Client: An arginine sits on a helix at this site on the twitching motility response regulator PilH, from an unclassified Massilia, and I have a nanobody design facing it.

The target is: MASQKILVVDDSASQRMLVAALLTQEGHQVIMACDGEEAVRLSKSELPDLIIMDIVMPGLNGFQATRAITSDEATWHIPVILLTSKDMDSDRVWALRQGATAFMNKPLNHSALLELVNTLA

The starting nanobody is: EVQLVESGGGLVQPGGSLRLSCAASGFTFTSYLMAWFRQAPGKEREGVSGIDAKYDVAYYADSVKGRFTISSDNAKNTVYLQMNSLRPEDTAVYYCARPQSWFILGLDVRLYAYWGKGTLVTVSS

Predicted structure:
């Protein structure tokens, strides 16, 4: 399956657009959110096939947004890939506790992300 | 070579208990979320529980929370599933599994590349 509807969440416009461009080049539909609150809302209204979400965001952060998505009856089935800083094993543990499907360190390995996205298709 | 060998399945009455074991070899055990899946007759394989053995952090499907406990003995590269208060709907072949990559944290069957042969658990009076 070559095409999915993917929600990309990052408060950095440049990072968000970089990830969106990568996925669009691979034939996916991309919808975007700039913060965790918007991510939770769009997960319900758009029902994407997959969410790629940065952890560090003002307001509702990526961990909190993930918990909201994975604990909601309407959206719990949507896989969430969290993007994290590379410096702490604690991010892996906390991502697991929130119900994330995977986590990936920054700077982002594009081929690893695309492989994971394709596996989840 | 990655190898996963399950044992401990059997026939048990409702309300009974069983302890499954999975001996792992051929990889760094603590680098992966080790998981148990099950497949009941006529149903799709589903995730039951997973453990990050390095930090002893466990995850459970809602259907087994409070009844099943996943644990590990890292010195033996072995994962356990203690199954208590067993019900007829727990009847299934139980599989030990390892995901393709270390960054996988979920129990989505599509993300698991290495599987044991399975061990049958039958809960029946």
């Amino acid at each position: 399956m070559a095409s999915q509807k993917i929600l990309v969440v990052d408060d950095s416009a440049s990072q968000r657009m970089l990830v969106a461009a990568l996925l669009t080049q691979e034939g996916h539909q991309v919808i975007m959110a700039c913060d965790g609150e918007e991510a939770v809302r769009l997960s319900k209204s758009e029902l994407p096939d997959l969410i790629i979400m940065d952890i560090v965001m003002p307001g509702l952060n990526g961990f909190q947004a993930t918990r909201a998505i994975t604990s909601d009856e309407a959206t719990w089935h949507i896989p969430v890939i969290l993007l994290t800083s590379k410096d702490m094993d604690s991010d892996r543990v906390w991502a697991l506790r929130q119900g994330a499907t995977a986590f990936m360190n920054k700077p982002l390995n594009h081929s690893a992300l695309l492989e994971l996205v394709n596996t989840l298709a | 070579e990655v190898q996963l060998v399950e044992s401990g399945g059997g026939l048990v009455q409702p309300g009974g208990s069983l302890r499954l074991s999975c001996a792992a070899s051929g990889f760094t055990f603590t680098s992966y979320l080790m998981a148990w899946f099950r497949q009941a007759p006529g149903k799709e394989r589903e995730g039951v529980s997973g453990i990050d053995a390095k930090y002893d952090v466990a995850y459970y499907a809602d259907s087994v929370k409070g009844r099943f406990t996943i644990s590990s003995d890292n010195a033996k590269n072995t994962v356990y599933l203690q199954m208590n208060s067993l019900r007829p709907e727990d009847t299934a072949v139980y599989y030990c599994a390892r995901p393709q990559s270390w960054f996988i944290l979920g129990l989505d069957v599509r993300l698991y590349a290495y599987w044991g042969k399975g061990t049958l658990v039958t809960v029946s009076s």

How do they meet?

Consultant: Every structure and every effect on binding here comes from computation, with no experiment behind it. Numbering runs sequentially along each chain, not by an antibody scheme.

That arginine, target R92, forms a salt bridge with D52 in the binder's CDR2. In CDR3, binder F103, L105 and G106 make backbone hydrogen bonds with target F103 and T101, while binder R110 and L111 rest against the helix carrying target L120. Each round is compared with the parent, the best design so far.

Client: Would D52R+L105F outcompete the parent?

Consultant: No, it is predicted to lose badly. Binder residue 52 gives up its salt bridge to target R92. F105 keeps its backbone bond but loses target A95 and A102, and the binder's polar links to target D89 disappear. Charge reversal and a bulky ring are both plausible causes, but their effects cannot be separated.

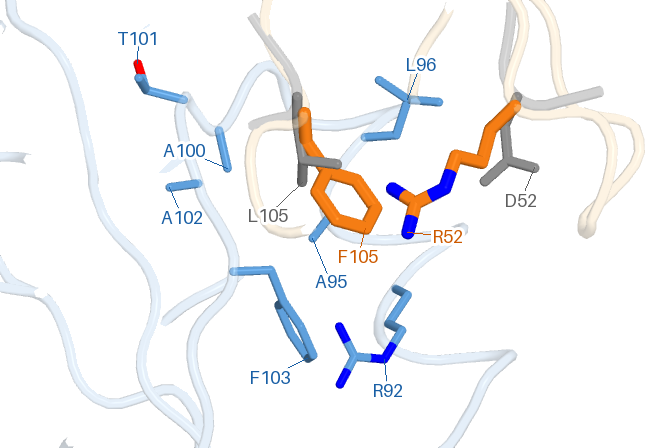
D52R+L105F near target R92, A95, L96 and F103, with old side chains gray, new ones orange and target residues blue. Dashes in these pictures mark polar contacts in a single prediction; the text follows the consensus of the predictions, so the two can differ.

Client: Is binding preserved, improved or reduced after R110F?

Consultant: Greatly reduced, in the prediction. Phenylalanine still lies against target L120 but cannot donate arginine's hydrogen bond to that residue's backbone. This suggests that nonpolar contact alone is insufficient here.

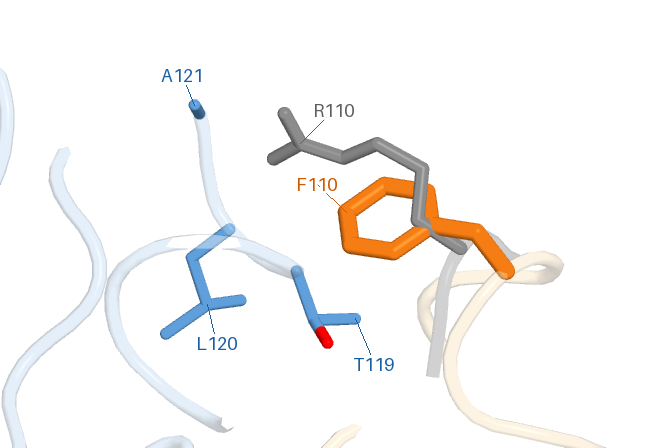
R110F beside target T119, L120 and A121.

Client: True or false: L111Q would outperform the parent.

Consultant: False, it is expected to fall far short. Binder L111 nestles against target T119 and L120, and a polar amide probably suits that patch poorly. The variant has no reliable modelled placement, so its contacts are unknown.

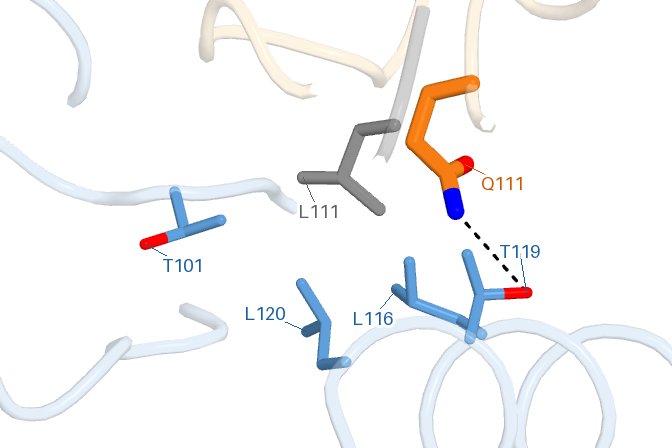
L111Q with target L116, T119 and L120.

Client: How does binder F103W rate: helps, hurts or neutral?

Consultant: Neutral, as modelled. The backbone bond to target F103 survives, and the larger ring adds contact with target F103, M104 and A112. There seems to be room for it but no reward, so the parent stays.

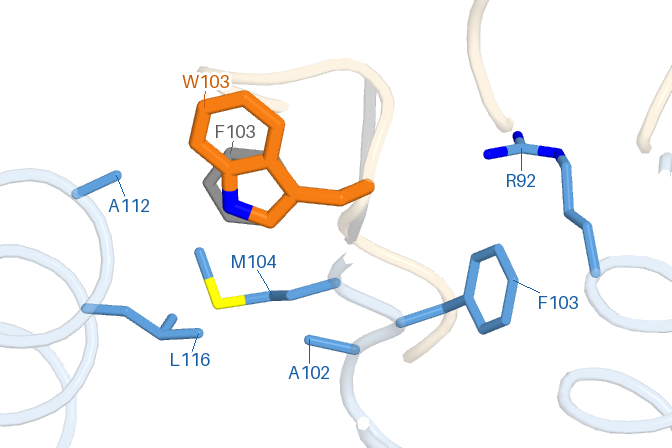
Binder F103W with target F103, M104, A112 and L116.

Client: Tighter or looser binding after D108W?

Consultant: Neither, by the prediction. This CDR3 aspartate only grazes target L120, whereas tryptophan lies against target P79, T101 and L120. Binder R110 meanwhile loses its packing on L120, so one contact may simply replace another.

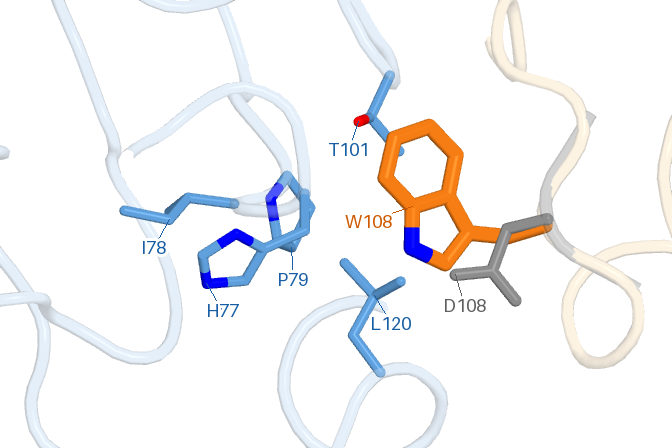
D108W near target P79, T101 and L120.

Client: Is Y55D+W102E a favorable change?

Consultant: No, it is computed to be unfavorable. In CDR2, Y55 hydrogen-bonds to target D89, while D55 puts one negative charge beside another. In CDR3, E102 loses the backbone hydrogen bond to target R92, and binder G106 loses its bond to target T101. Either edit could be responsible.

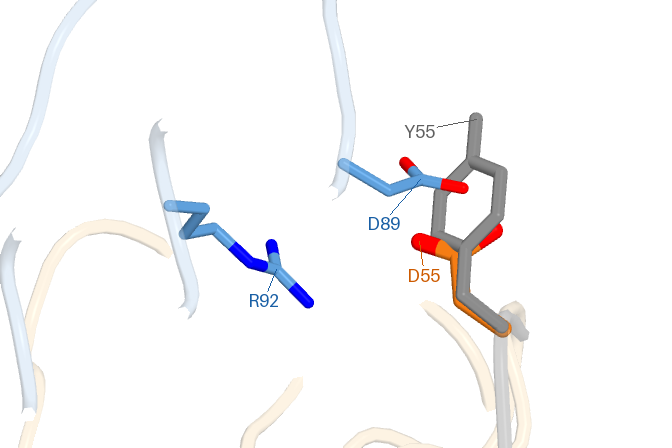
Y55D near target D89 and R92, with the old binder overlaid on the new pose.

Client: Would W102D outcompete the parent?

Consultant: Yes, the prediction is that it would, and it becomes the parent. D102 keeps the backbone hydrogen bond to target R92, and binder F103 gains contact with target A112. An acid near that arginine may be electrostatically helpful, though no new salt bridge appears.

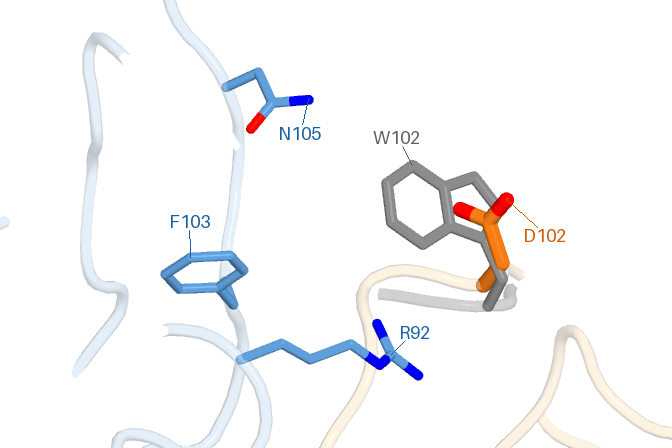
W102D with target R92, F103 and N105.

Client: Does R110N preserve, improve or reduce binding?

Consultant: It reduces predicted binding. Asparagine only brushes target T119, losing both the packing and the backbone hydrogen bond at target L120. It can donate hydrogen bonds, but is probably too short to make this one.

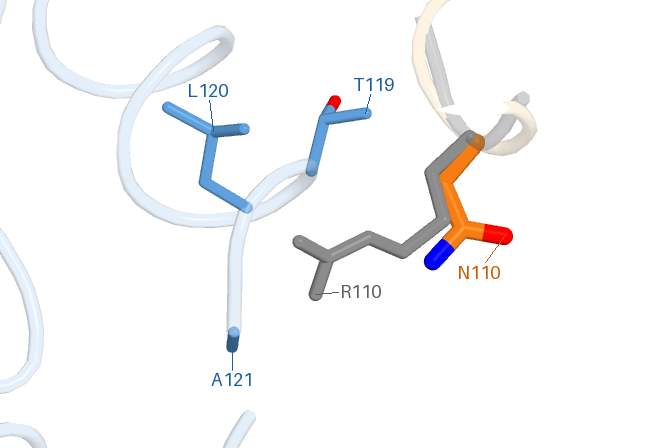
R110N beside target T119, L120 and A121.

Client: True or false: V57A+L105I would beat the parent.

Consultant: True, it is predicted to bind better, and both edits carry forward. In CDR2, the smaller A57 keeps target V93 but releases L96, while binder Y59 now meets target L96 and G99. I105 retains leucine's contacts and adds target A100, and binder L111 reaches target L116. This looks like a repacking of the nonpolar surface, with neither edit tested alone.

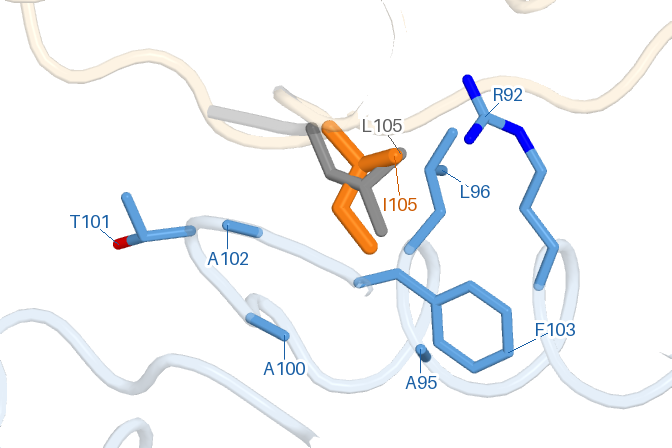
L105I among target R92, A95, L96, A100 and A102.

Client: Does A57D help, hurt or make no difference?

Consultant: It hurts, as modelled. D57 still touches target V93 and even gains a salt bridge with target R97, but binder Y59 loses target G99. Stripping water from the carboxylate may cost more than the bridge returns.

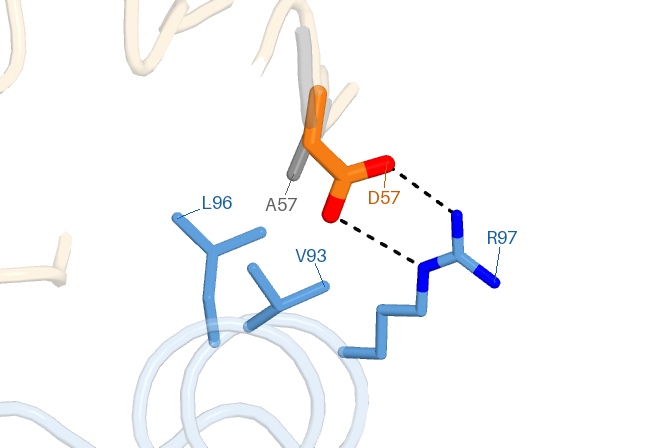
A57D with target V93, L96 and R97.

Client: Tighter or looser after Y59R?

Consultant: Tighter, by the prediction, and this is the new parent. The CDR2 arginine keeps tyrosine's contacts with target L96 and G99 and adds a hydrogen bond to the backbone of target A100. That bond plausibly outweighs the lost contact between binder L33 and target L96.

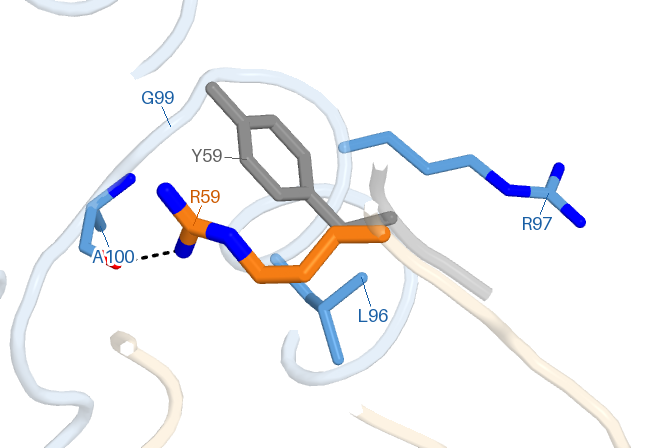
Y59R beside target L96, G99 and A100.

Client: Would you call Y55K favorable?

Consultant: Neither favorable nor harmful, as computed. Lysine trades tyrosine's hydrogen bond to target D89 for a salt bridge and still lies along target D89 and V93. The exchange appears even, and Y55 stays.

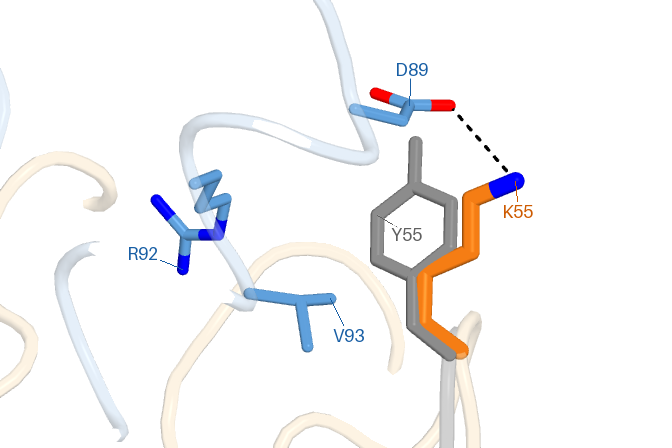
Y55K with target D89, R92 and V93.

Client: Would I105L outcompete the parent?

Consultant: Plausibly not; the models look evenly matched. Leucine touches target F103 in place of A100. Binder L33 regains target L96 and binder R110 bonds to the backbone of target A121, but binder L111 loses target L116. I105 stays, though the tie hints that V57A mattered more in their joint gain.

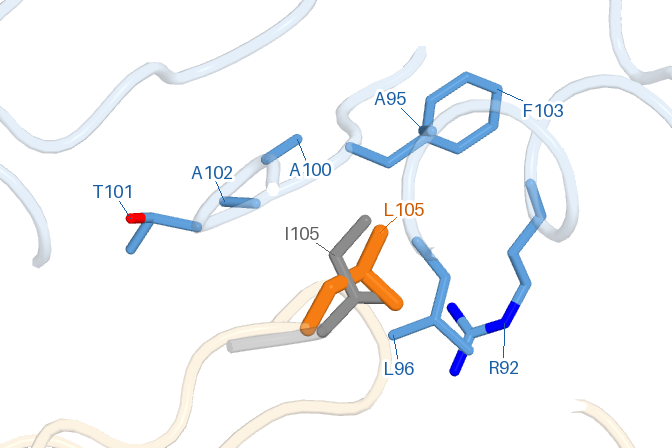
I105L among target A95, L96, A100 and F103.

Client: Is binding preserved, improved or reduced with Y55I?

Consultant: Preserved, in the prediction. Isoleucine cannot hydrogen-bond to target D89 but rests against D89, R92 and V93, while binder I105 loses its contact with R92. The polar bond at binder position 55 therefore seems dispensable when packing remains.

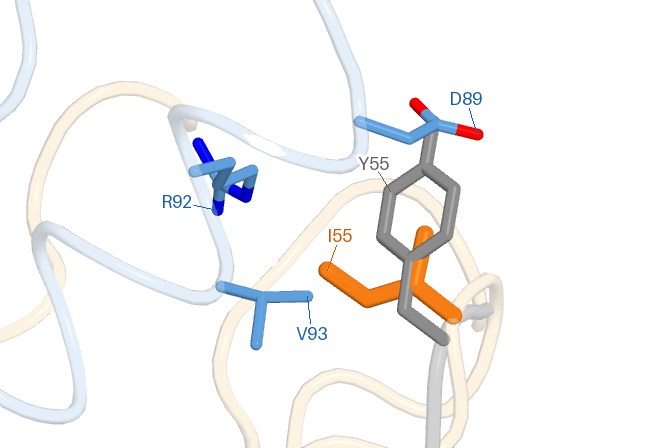
Y55I with target D89, R92 and V93.

Client: True or false: I105W+R110V would outperform the parent.

Consultant: False, it is expected to do far worse. W105 gains target F103 but loses A95 and A100. V110 touches target T119 and abandons L120, hydrogen bond included, and binder D102 loses its bond to target R92. Other replacements of R110 already hurt on their own, so tryptophan's share is uncertain.

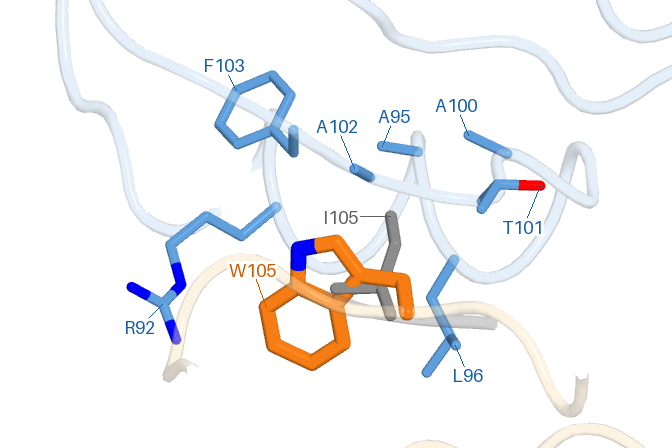
I105W among target R92, A95, L96 and F103.

Client: How would you rate R59F?

Consultant: It hurts predicted binding. Phenylalanine only skims target L96, losing both the contact with target G99 and the bond to the A100 backbone. This loop seems to suit a flexible side chain with a hydrogen-bonding tip.

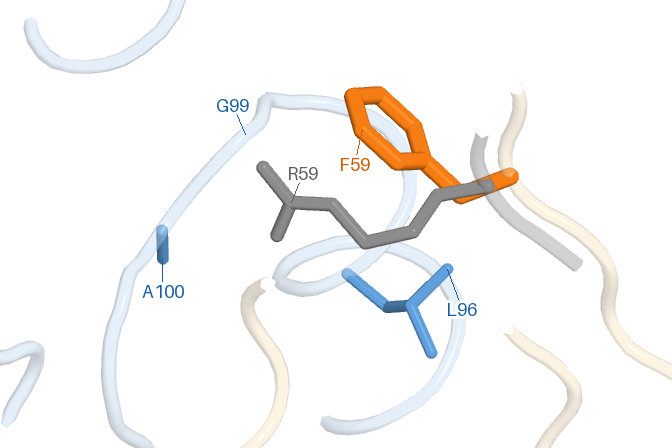
R59F beside target L96, G99 and A100.

Client: Tighter or looser after binder F103L+I104V?

Consultant: Neither, as modelled. L103 keeps the backbone bond to target F103 and contact with target M104 and L116, though not A112. Binder residue 104 stays marginal either way, and binder L111 loses target L116. An aromatic ring appears optional at binder position 103.

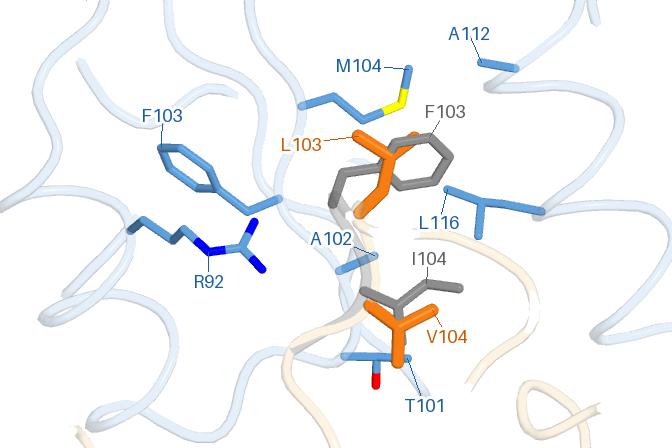
Binder F103L+I104V with target A102, F103, M104, A112 and L116.

Client: Is S101Y+I105L a favorable change?

Consultant: It is predicted to be neutral, so the parent stands. In CDR3, S101 has no lasting target contact, whereas tyrosine leans on target E115 and hydrogen-bonds to it. L105 repeats its earlier contact exchanges. The contacts do not explain why the added bond brings no gain.

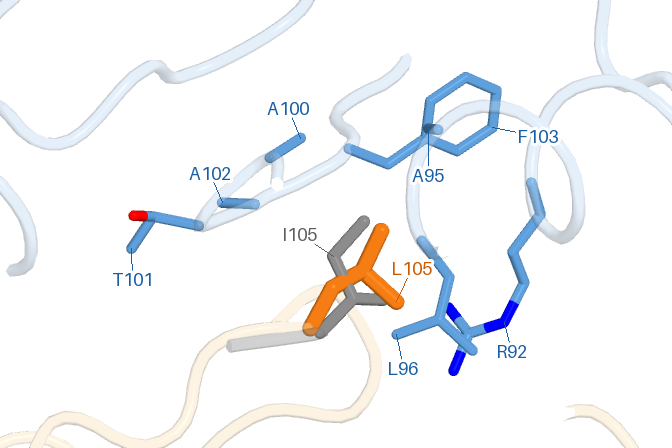
I105L with target R92, L96, A102 and F103.

Client: Which design comes out best overall?

Consultant: The one carrying V57A+Y59R+W102D+L105I. It is predicted to bind far better than the start, with a confidently modelled interface.

Its sequence is: EVQLVESGGGLVQPGGSLRLSCAASGFTFTSYLMAWFRQAPGKEREGVSGIDAKYDAARYADSVKGRFTISSDNAKNTVYLQMNSLRPEDTAVYYCARPQSDFIIGLDVRLYAYWGKGTLVTVSS

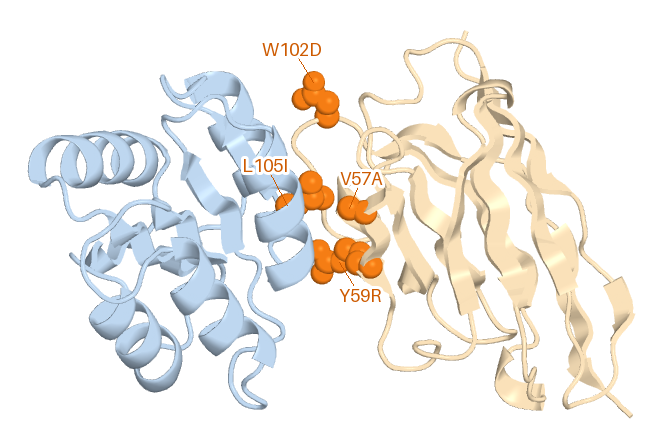
The final complex, with the target pale blue, the binder pale orange and side chains that differ from the start as orange spheres.

Client: What does this target want from a binder?

Consultant: The predictions favor a CDR3 whose backbone, at positions 103, 105 and 106, pairs with target F103 and T101. Around it they favor nonpolar side chains: leucine or isoleucine at binder 105 against target A95 and L96, an aromatic or leucine at binder 103, and leucine at binder 111 against target T119 and L120.

They also favor binder arginines at 59 and 110, reaching the backbone of target A100 and L120. The best design has a small alanine at 57 and aspartates at 52 and 102 near target R92, while binder position 55 accepts tyrosine, lysine or isoleucine.

They argue against replacing either arginine, or placing glutamine at 111 or aspartate at 57. Large rings at 105, arginine at 52, aspartate at 55 and glutamate at 102 are suspect too, though each appears only in paired edits. An extra contact, even a salt bridge, does not by itself promise better predicted binding.